Designing a minibinder for a bacterial META domain-containing protein

How can a small helical protein cover a surface that is partly oily and partly charged? The target, a bacterial META domain-containing protein, presents strands and loops where leucines and valines lie among polar groups, with arginines and aspartates nearby. Covering hydrocarbon is generally favorable, but any polar group stripped of its water needs a new partner.

Target sequence: MLALSSAGAAPARMHPLHTTLTQVTYEGGAATLWVRAFADDFARGVAAHHGPAGTDPTLAYLGGSVGVWDRSGRRVGLTGCGRRVSDNLRWFCLRAPAPHGLTGMRLLVSLQFAVYDDQVNVVQVDAGGRRNSLLFVSGDTPKRLP

Starting binder, 73 residues: MKKLSDVESSPEEREFLTGLLDIGEGRESGLKPFSPSEISRAAKTALELYKSGDPEAALELAREILKILRKRQ

Nothing here is measured: both the structures and the effects on binding are computed predictions. Each round changes the binder that is best so far, called the current lead, beginning with the starting design.

1. Binder Ala57, on helix 3, only grazes target Ser133. What does the longer side chain of A57M do? Result: The variant is predicted to bind more weakly. Met57 reaches target Val122, Ser133, Leu134 and Leu135, while binder Asp54 trades target Arg131 for Ser133 and binder Glu64 leaves target Val120. These rearrangements may offset the added packing, though the contacts give no clear explanation.

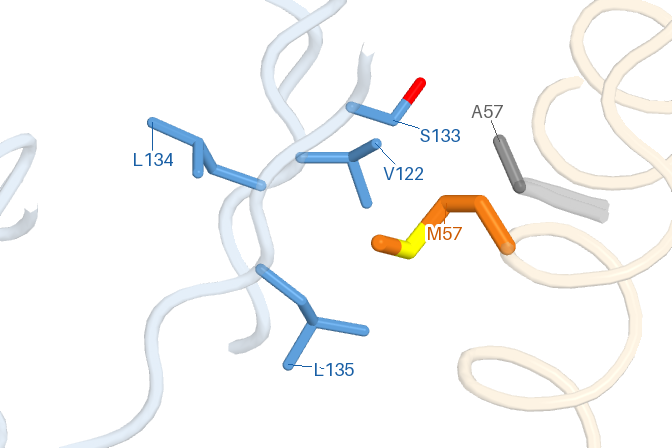
A57M with target Val122, Ser133, Leu134 and Leu135, showing the old side chain in gray, the new in orange and target residues in blue. Each close-up shows one of several predicted models, with close polar atoms joined by dashes; some don't hold up in repeat predictions, and the text doesn't count them.

2. On helix 2, binder Glu38 shares a backbone hydrogen bond with target Leu17, and binder Lys44 brushes target Asn88. How do E38L and K44T fare together? Result: The predicted effect is negative. Leu38 keeps the backbone bond and lies against target Met14, His15 and Pro16, while Thr44 scarcely meets target Arg36. Binder Ile65 loses target Leu17, a possible cost, but neither change can be blamed individually.

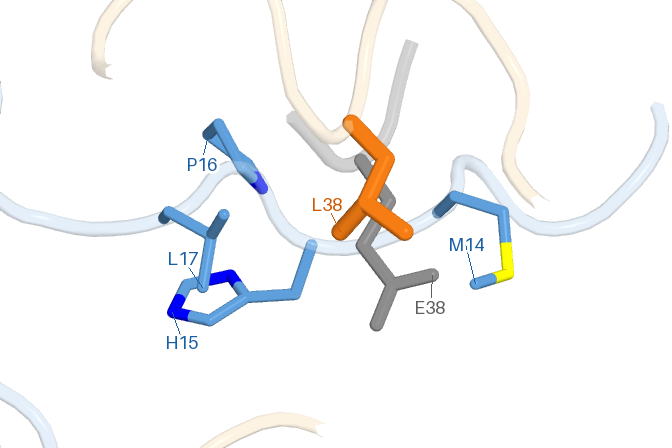
E38L with target Met14, His15, Pro16 and Leu17.

3. Binder Ala42 on helix 2 and Leu69 on helix 3 both rest against target Leu17. What happens when A42R and L69E give them charges? Result: The pair is predicted to weaken binding. The binder shifts, Arg42 hydrogen-bonds to the backbone of target Asp117, and Glu69 has no lasting partner. Binder Glu38 and Ile39 also lose target Leu17, which probably prefers nonpolar surroundings.

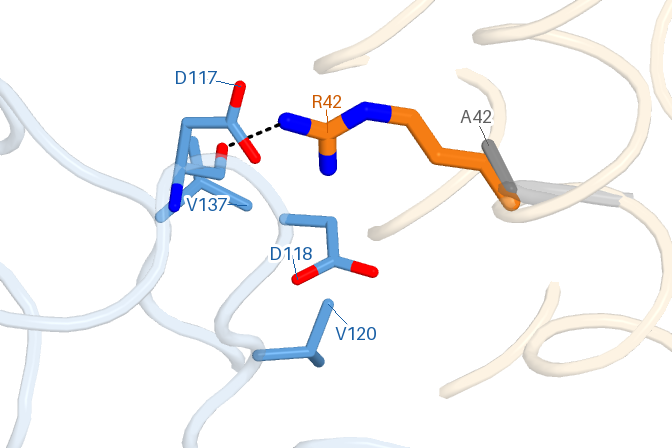
A42R with target Asp117, Asp118, Val120 and Val137, the old binder overlaid on the new pose.

4. Binder Arg41, on helix 2, lies against target Phe38 and forms salt bridges with target Asp40 and Asp41. What follows from the nonpolar change R41I? Result: The design is predicted to bind far more weakly. It cannot be placed reliably on the target, so its contacts are unknown, but the loss of the positive charge is a likely cause.

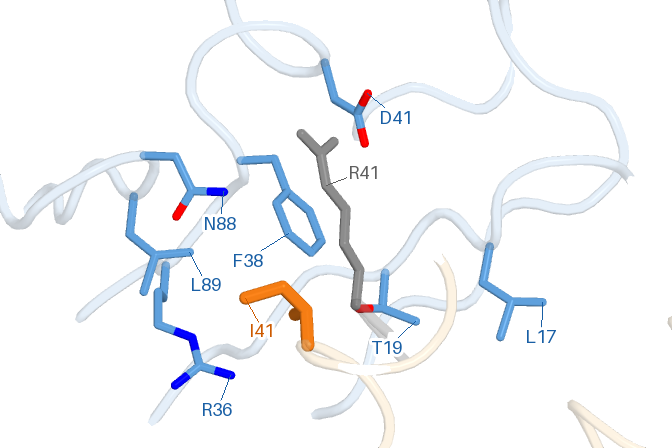
R41I with target Leu17, Arg36, Phe38 and Asp41.

5. Binder Leu49, on helix 2, sits against target Val122 and Gln124. How does L49M, another nonpolar side chain, compare? Result: The predicted effect is strongly negative. No dependable complex emerges, so contacts cannot explain it. Perhaps this spot suits the branched shape of leucine better than the longer, more flexible methionine.

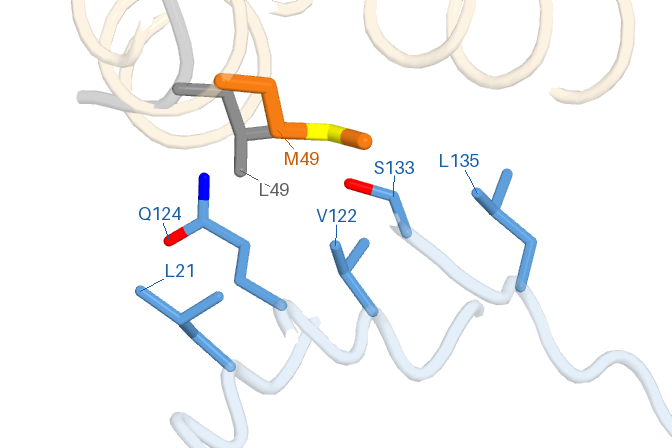
L49M with target Leu21, Val122 and Gln124.

6. Take binder Leu49 again, beside target Val122 and Gln124. What about a charge here, L49R? Result: Predicted binding is much weaker. The binder's placement is again uncertain. Burying a charge next to a valine would plausibly be costly, although the methionine outcome suggests that shape matters too.

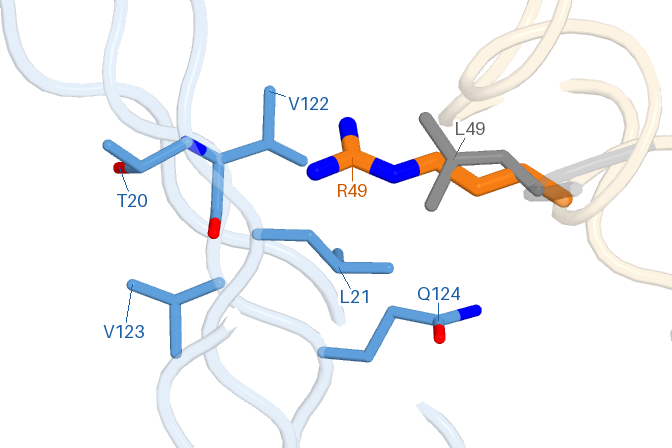
L49R overlaid on the earlier design's pose, with target Leu21, Val122 and Gln124.

7. Binder Gly24, on helix 1, has no consistent contact with the target, and binder Ala57 just skims target Ser133. What does pairing G24A with A57M do? Result: This variant is predicted to bind more weakly. Ala24 finds no regular partner either, and Met57 repeats the packing of round 1, with the same losses at binder Asp54 and Glu64. Alanine generally favors helices, but here it does not appear to compensate.

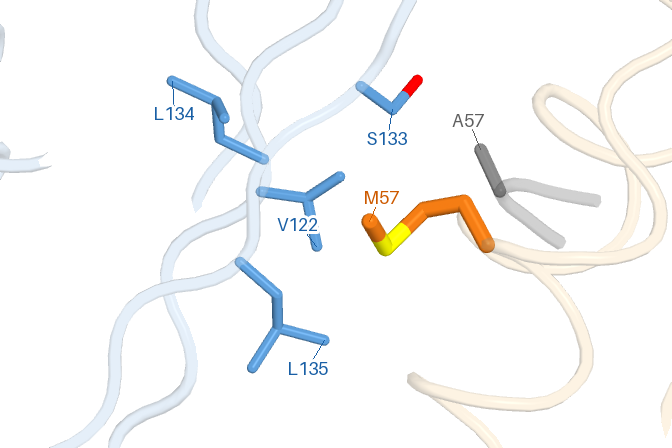
A57M with target Val122, Ser133, Leu134 and Leu135.

8. Binder Glu48, on helix 2, touches target Leu21 and forms a salt bridge with target Arg36, while binder Ala57 hardly reaches target Ser133. What do E48R and A57Q bring? Result: They are predicted to weaken binding greatly, and no trustworthy arrangement emerges. Repulsion between the new arginine and target Arg36 is a reasonable guess, but the glutamine may contribute.

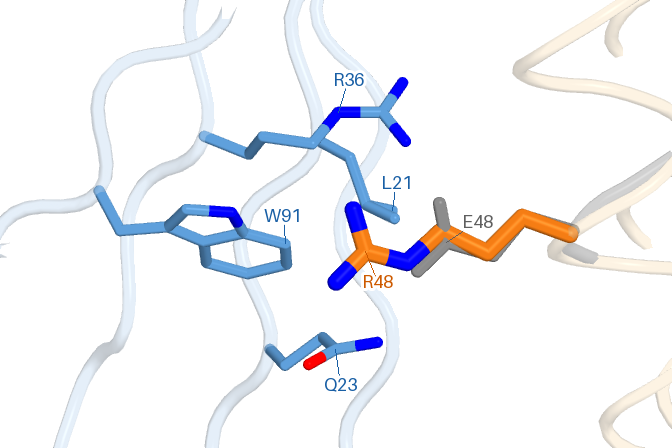
E48R overlaid on the earlier design's pose, with target Leu21, Gln23, Arg36 and Trp91.

9. The starting design is still the current lead. Its Thr45, on helix 2, hydrogen-bonds to target Thr19 and Arg36. What happens when T45L removes the hydroxyl? Result: The design is predicted to bind far more tightly and becomes the current lead, so later rounds build on T45L. Leu45 nestles among target Thr19, Leu21 and Val122, while binder Glu48, Leu61 and Glu64 give up some packing. Covering this largely nonpolar patch is probably worth more than the old hydrogen bonds, which compete with water.

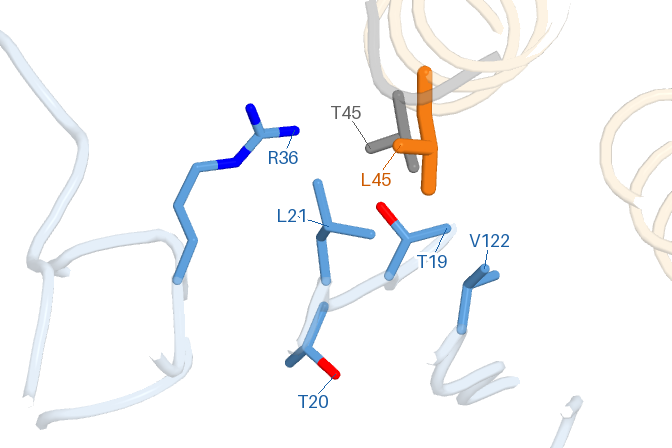
T45L with target Thr19, Leu21, Arg36 and Val122.

10. In this lead, binder Arg41 still meets target Phe38 and pairs with target Asp40 and Asp41. How does R41I behave alongside Leu45? Result: The predicted effect is large and negative. Ile41 retains contact with Phe38 but makes no salt bridges, suggesting that packing against the ring cannot replace the charge pairing.

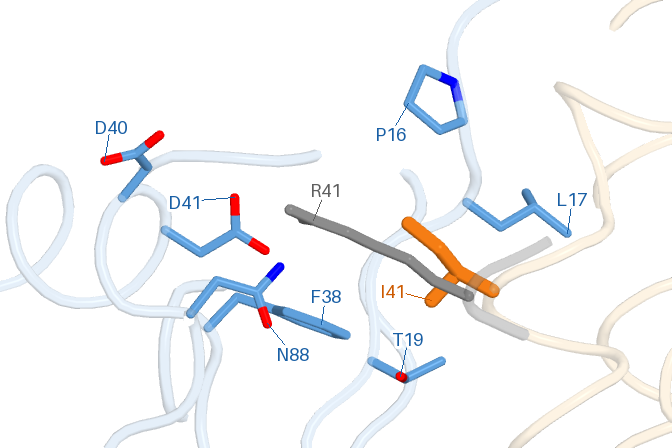
R41I with target Phe38, Asp40 and Asp41.

11. Binder Ser52, on helix 2, hydrogen-bonds to target Gln124 and Arg131, and its backbone also bonds to that arginine. What does S52R do? Result: The variant is predicted to bind much more weakly. Arg52 keeps a bond to Gln124 but loses those to Arg131 and brings its own positive charge close to it. Repulsion probably compounds the loss.

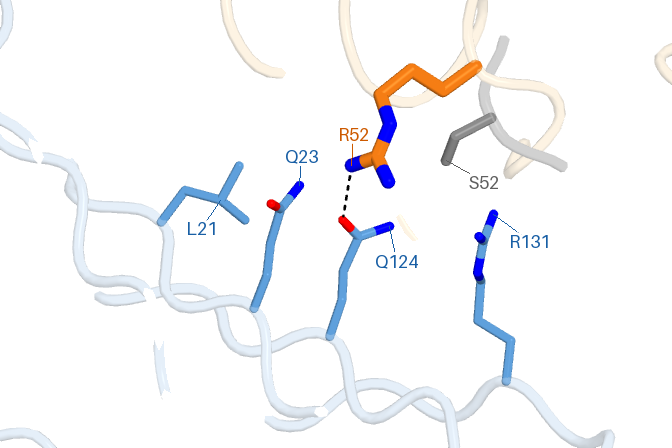
S52R with target Gln124 and Arg131.

12. Binder Glu48 now engages the target only through its salt bridge with Arg36. How does an aromatic ring, E48Y, compare? Result: The change is predicted to weaken binding. Tyr48 leans on target Leu21 and hydrogen-bonds to target Gln23, but these gains apparently do not repay the missing salt bridge.

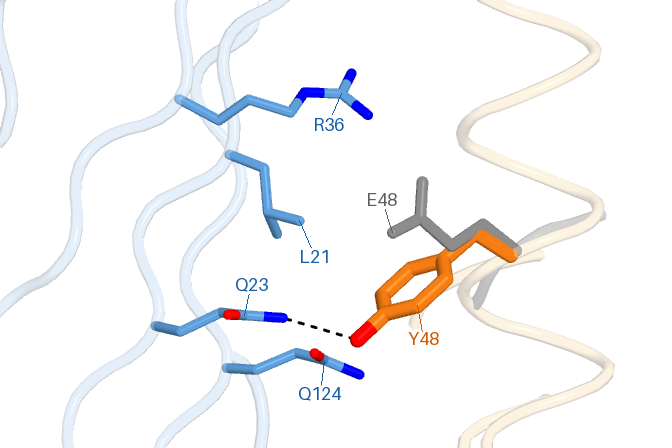
E48Y with target Leu21, Gln23 and Arg36.

13. Binder Leu45 covers target Thr19, Leu21 and Val122. What if L45Q offers similar bulk with a polar tip? Result: Predicted binding weakens sharply. Gln45 hydrogen-bonds to target Thr19 and the backbone of target Thr20, in place of the leucine's packing. Threonine and glutamine both form hydrogen bonds here and both trail leucine, which points to a preference for nonpolar contact.

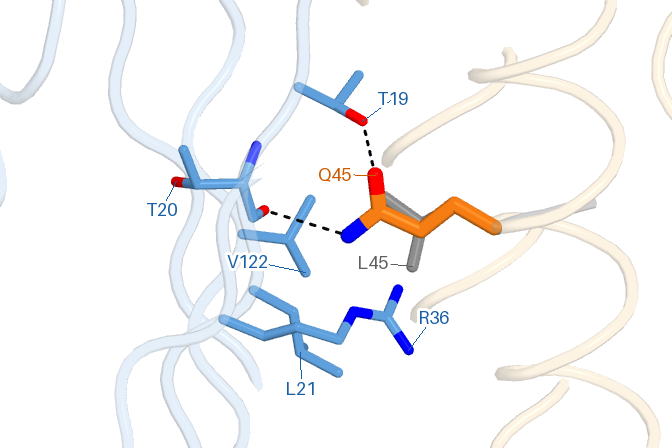
L45Q with target Thr19, Thr20, Leu21 and Val122.

14. Return to binder Arg41, against target Phe38, Asp40 and Asp41. What happens with R41K, which keeps the positive charge? Result: The design is predicted to bind more weakly, though the drop is smaller than with isoleucine. Lys41 touches Phe38 but forms neither salt bridge. The longer reach and forked tip of arginine may be what lets it engage both aspartates.

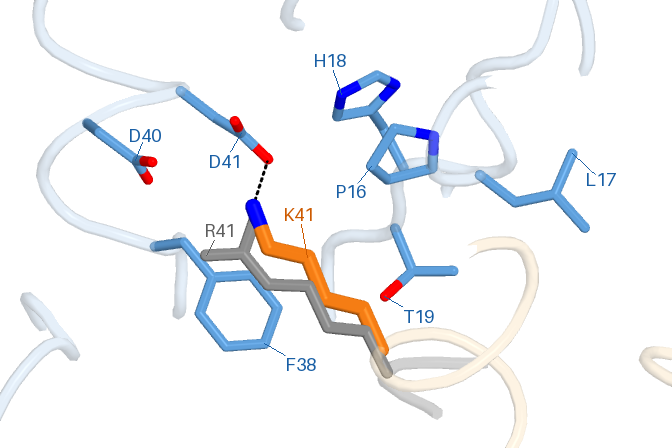
R41K with target Phe38, Asp40 and Asp41.

15. Besides pairing with the aspartates, binder Arg41 lies on the ring of target Phe38. What does a ring of its own, R41Y, do? Result: The predicted effect is strongly negative. Tyr41 meets Phe38 and hydrogen-bonds to target Asn88, but the salt bridges are gone, and binder Glu64 and Ile68 lose target Leu135 and Leu17, respectively. Lost charge pairing again seems the likeliest reason.

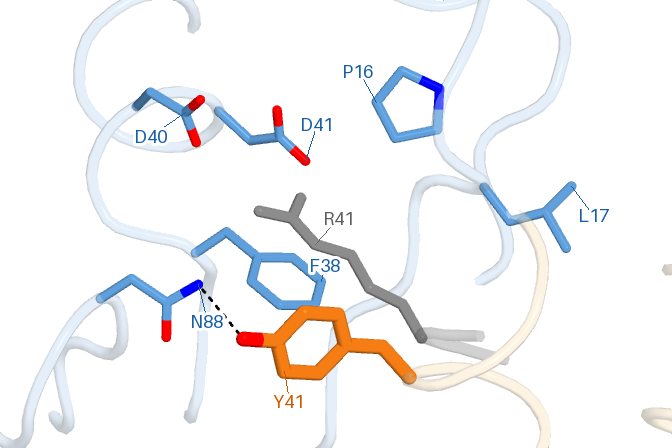
R41Y with target Phe38, Asp40, Asp41 and Asn88.

16. On helix 3, binder Ala57 lightly brushes target Ser133, and binder Leu61 rests on target Val120. What comes of enlarging both, with A57M and L61F? Result: The pair is predicted to strengthen binding, and this design becomes the current lead. Met57 covers target Val122, Ser133, Leu134 and Leu135, while Phe61 spans target Thr19, Val120, Val122 and Leu135. Binder Asp54 and Arg72 gain hydrogen bonds, though binder Ile39 leaves target Leu17. The larger side chains may form a continuous nonpolar surface with binder Leu45. Neither earns sole credit: L61F is never tried alone, and the unfavorable A57M rounds lack both Phe61 and Leu45.

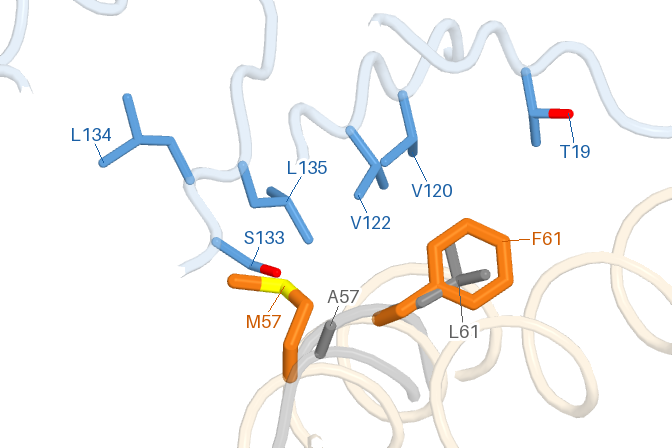
L61F and A57M with target Thr19, Val120, Val122, Ser133, Leu134 and Leu135.

The best design overall carries T45L, A57M and L61F. It is predicted to bind far more tightly than the start, with a confidently modelled interface.

Final sequence: MKKLSDVESSPEEREFLTGLLDIGEGRESGLKPFSPSEISRAAKLALELYKSGDPEMALEFAREILKILRKRQ

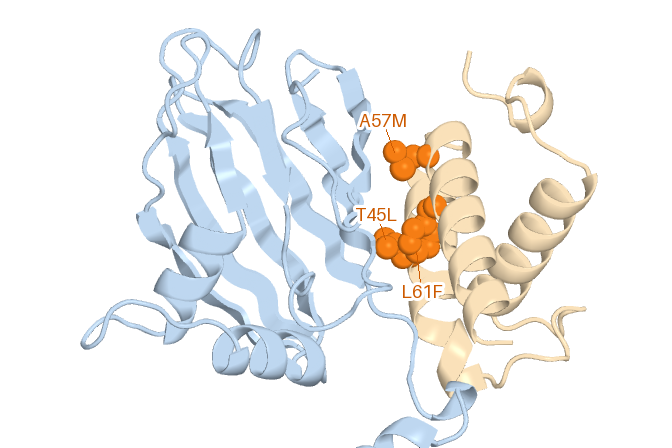
The whole final complex, with the target pale blue, the binder pale orange and side chains that differ from the start as orange spheres.

So what does this target want? The predictions favor a nonpolar center over its strands, with binder Leu45 on target Thr19, Leu21 and Val122, and binder Leu49 on target Val122 and Gln124. With those in place, binder Met57 and Phe61 are favored as a pair, extending the cover to target Leu135. Target Leu17 appears best served by nonpolar neighbors, here binder Ala42, Ile65, Ile68 and Leu69.

Around that center, the predictions favor specific polar partners: arginine at binder position 41 for target Asp40 and Asp41, glutamate at 48 for target Arg36, and a small serine at 52 for target Gln124 and Arg131. They argue against polar side chains at 45, methionine or arginine at 49, added charges around target Leu17, positive charges beside the target's arginines, and giving up a salt bridge for extra packing.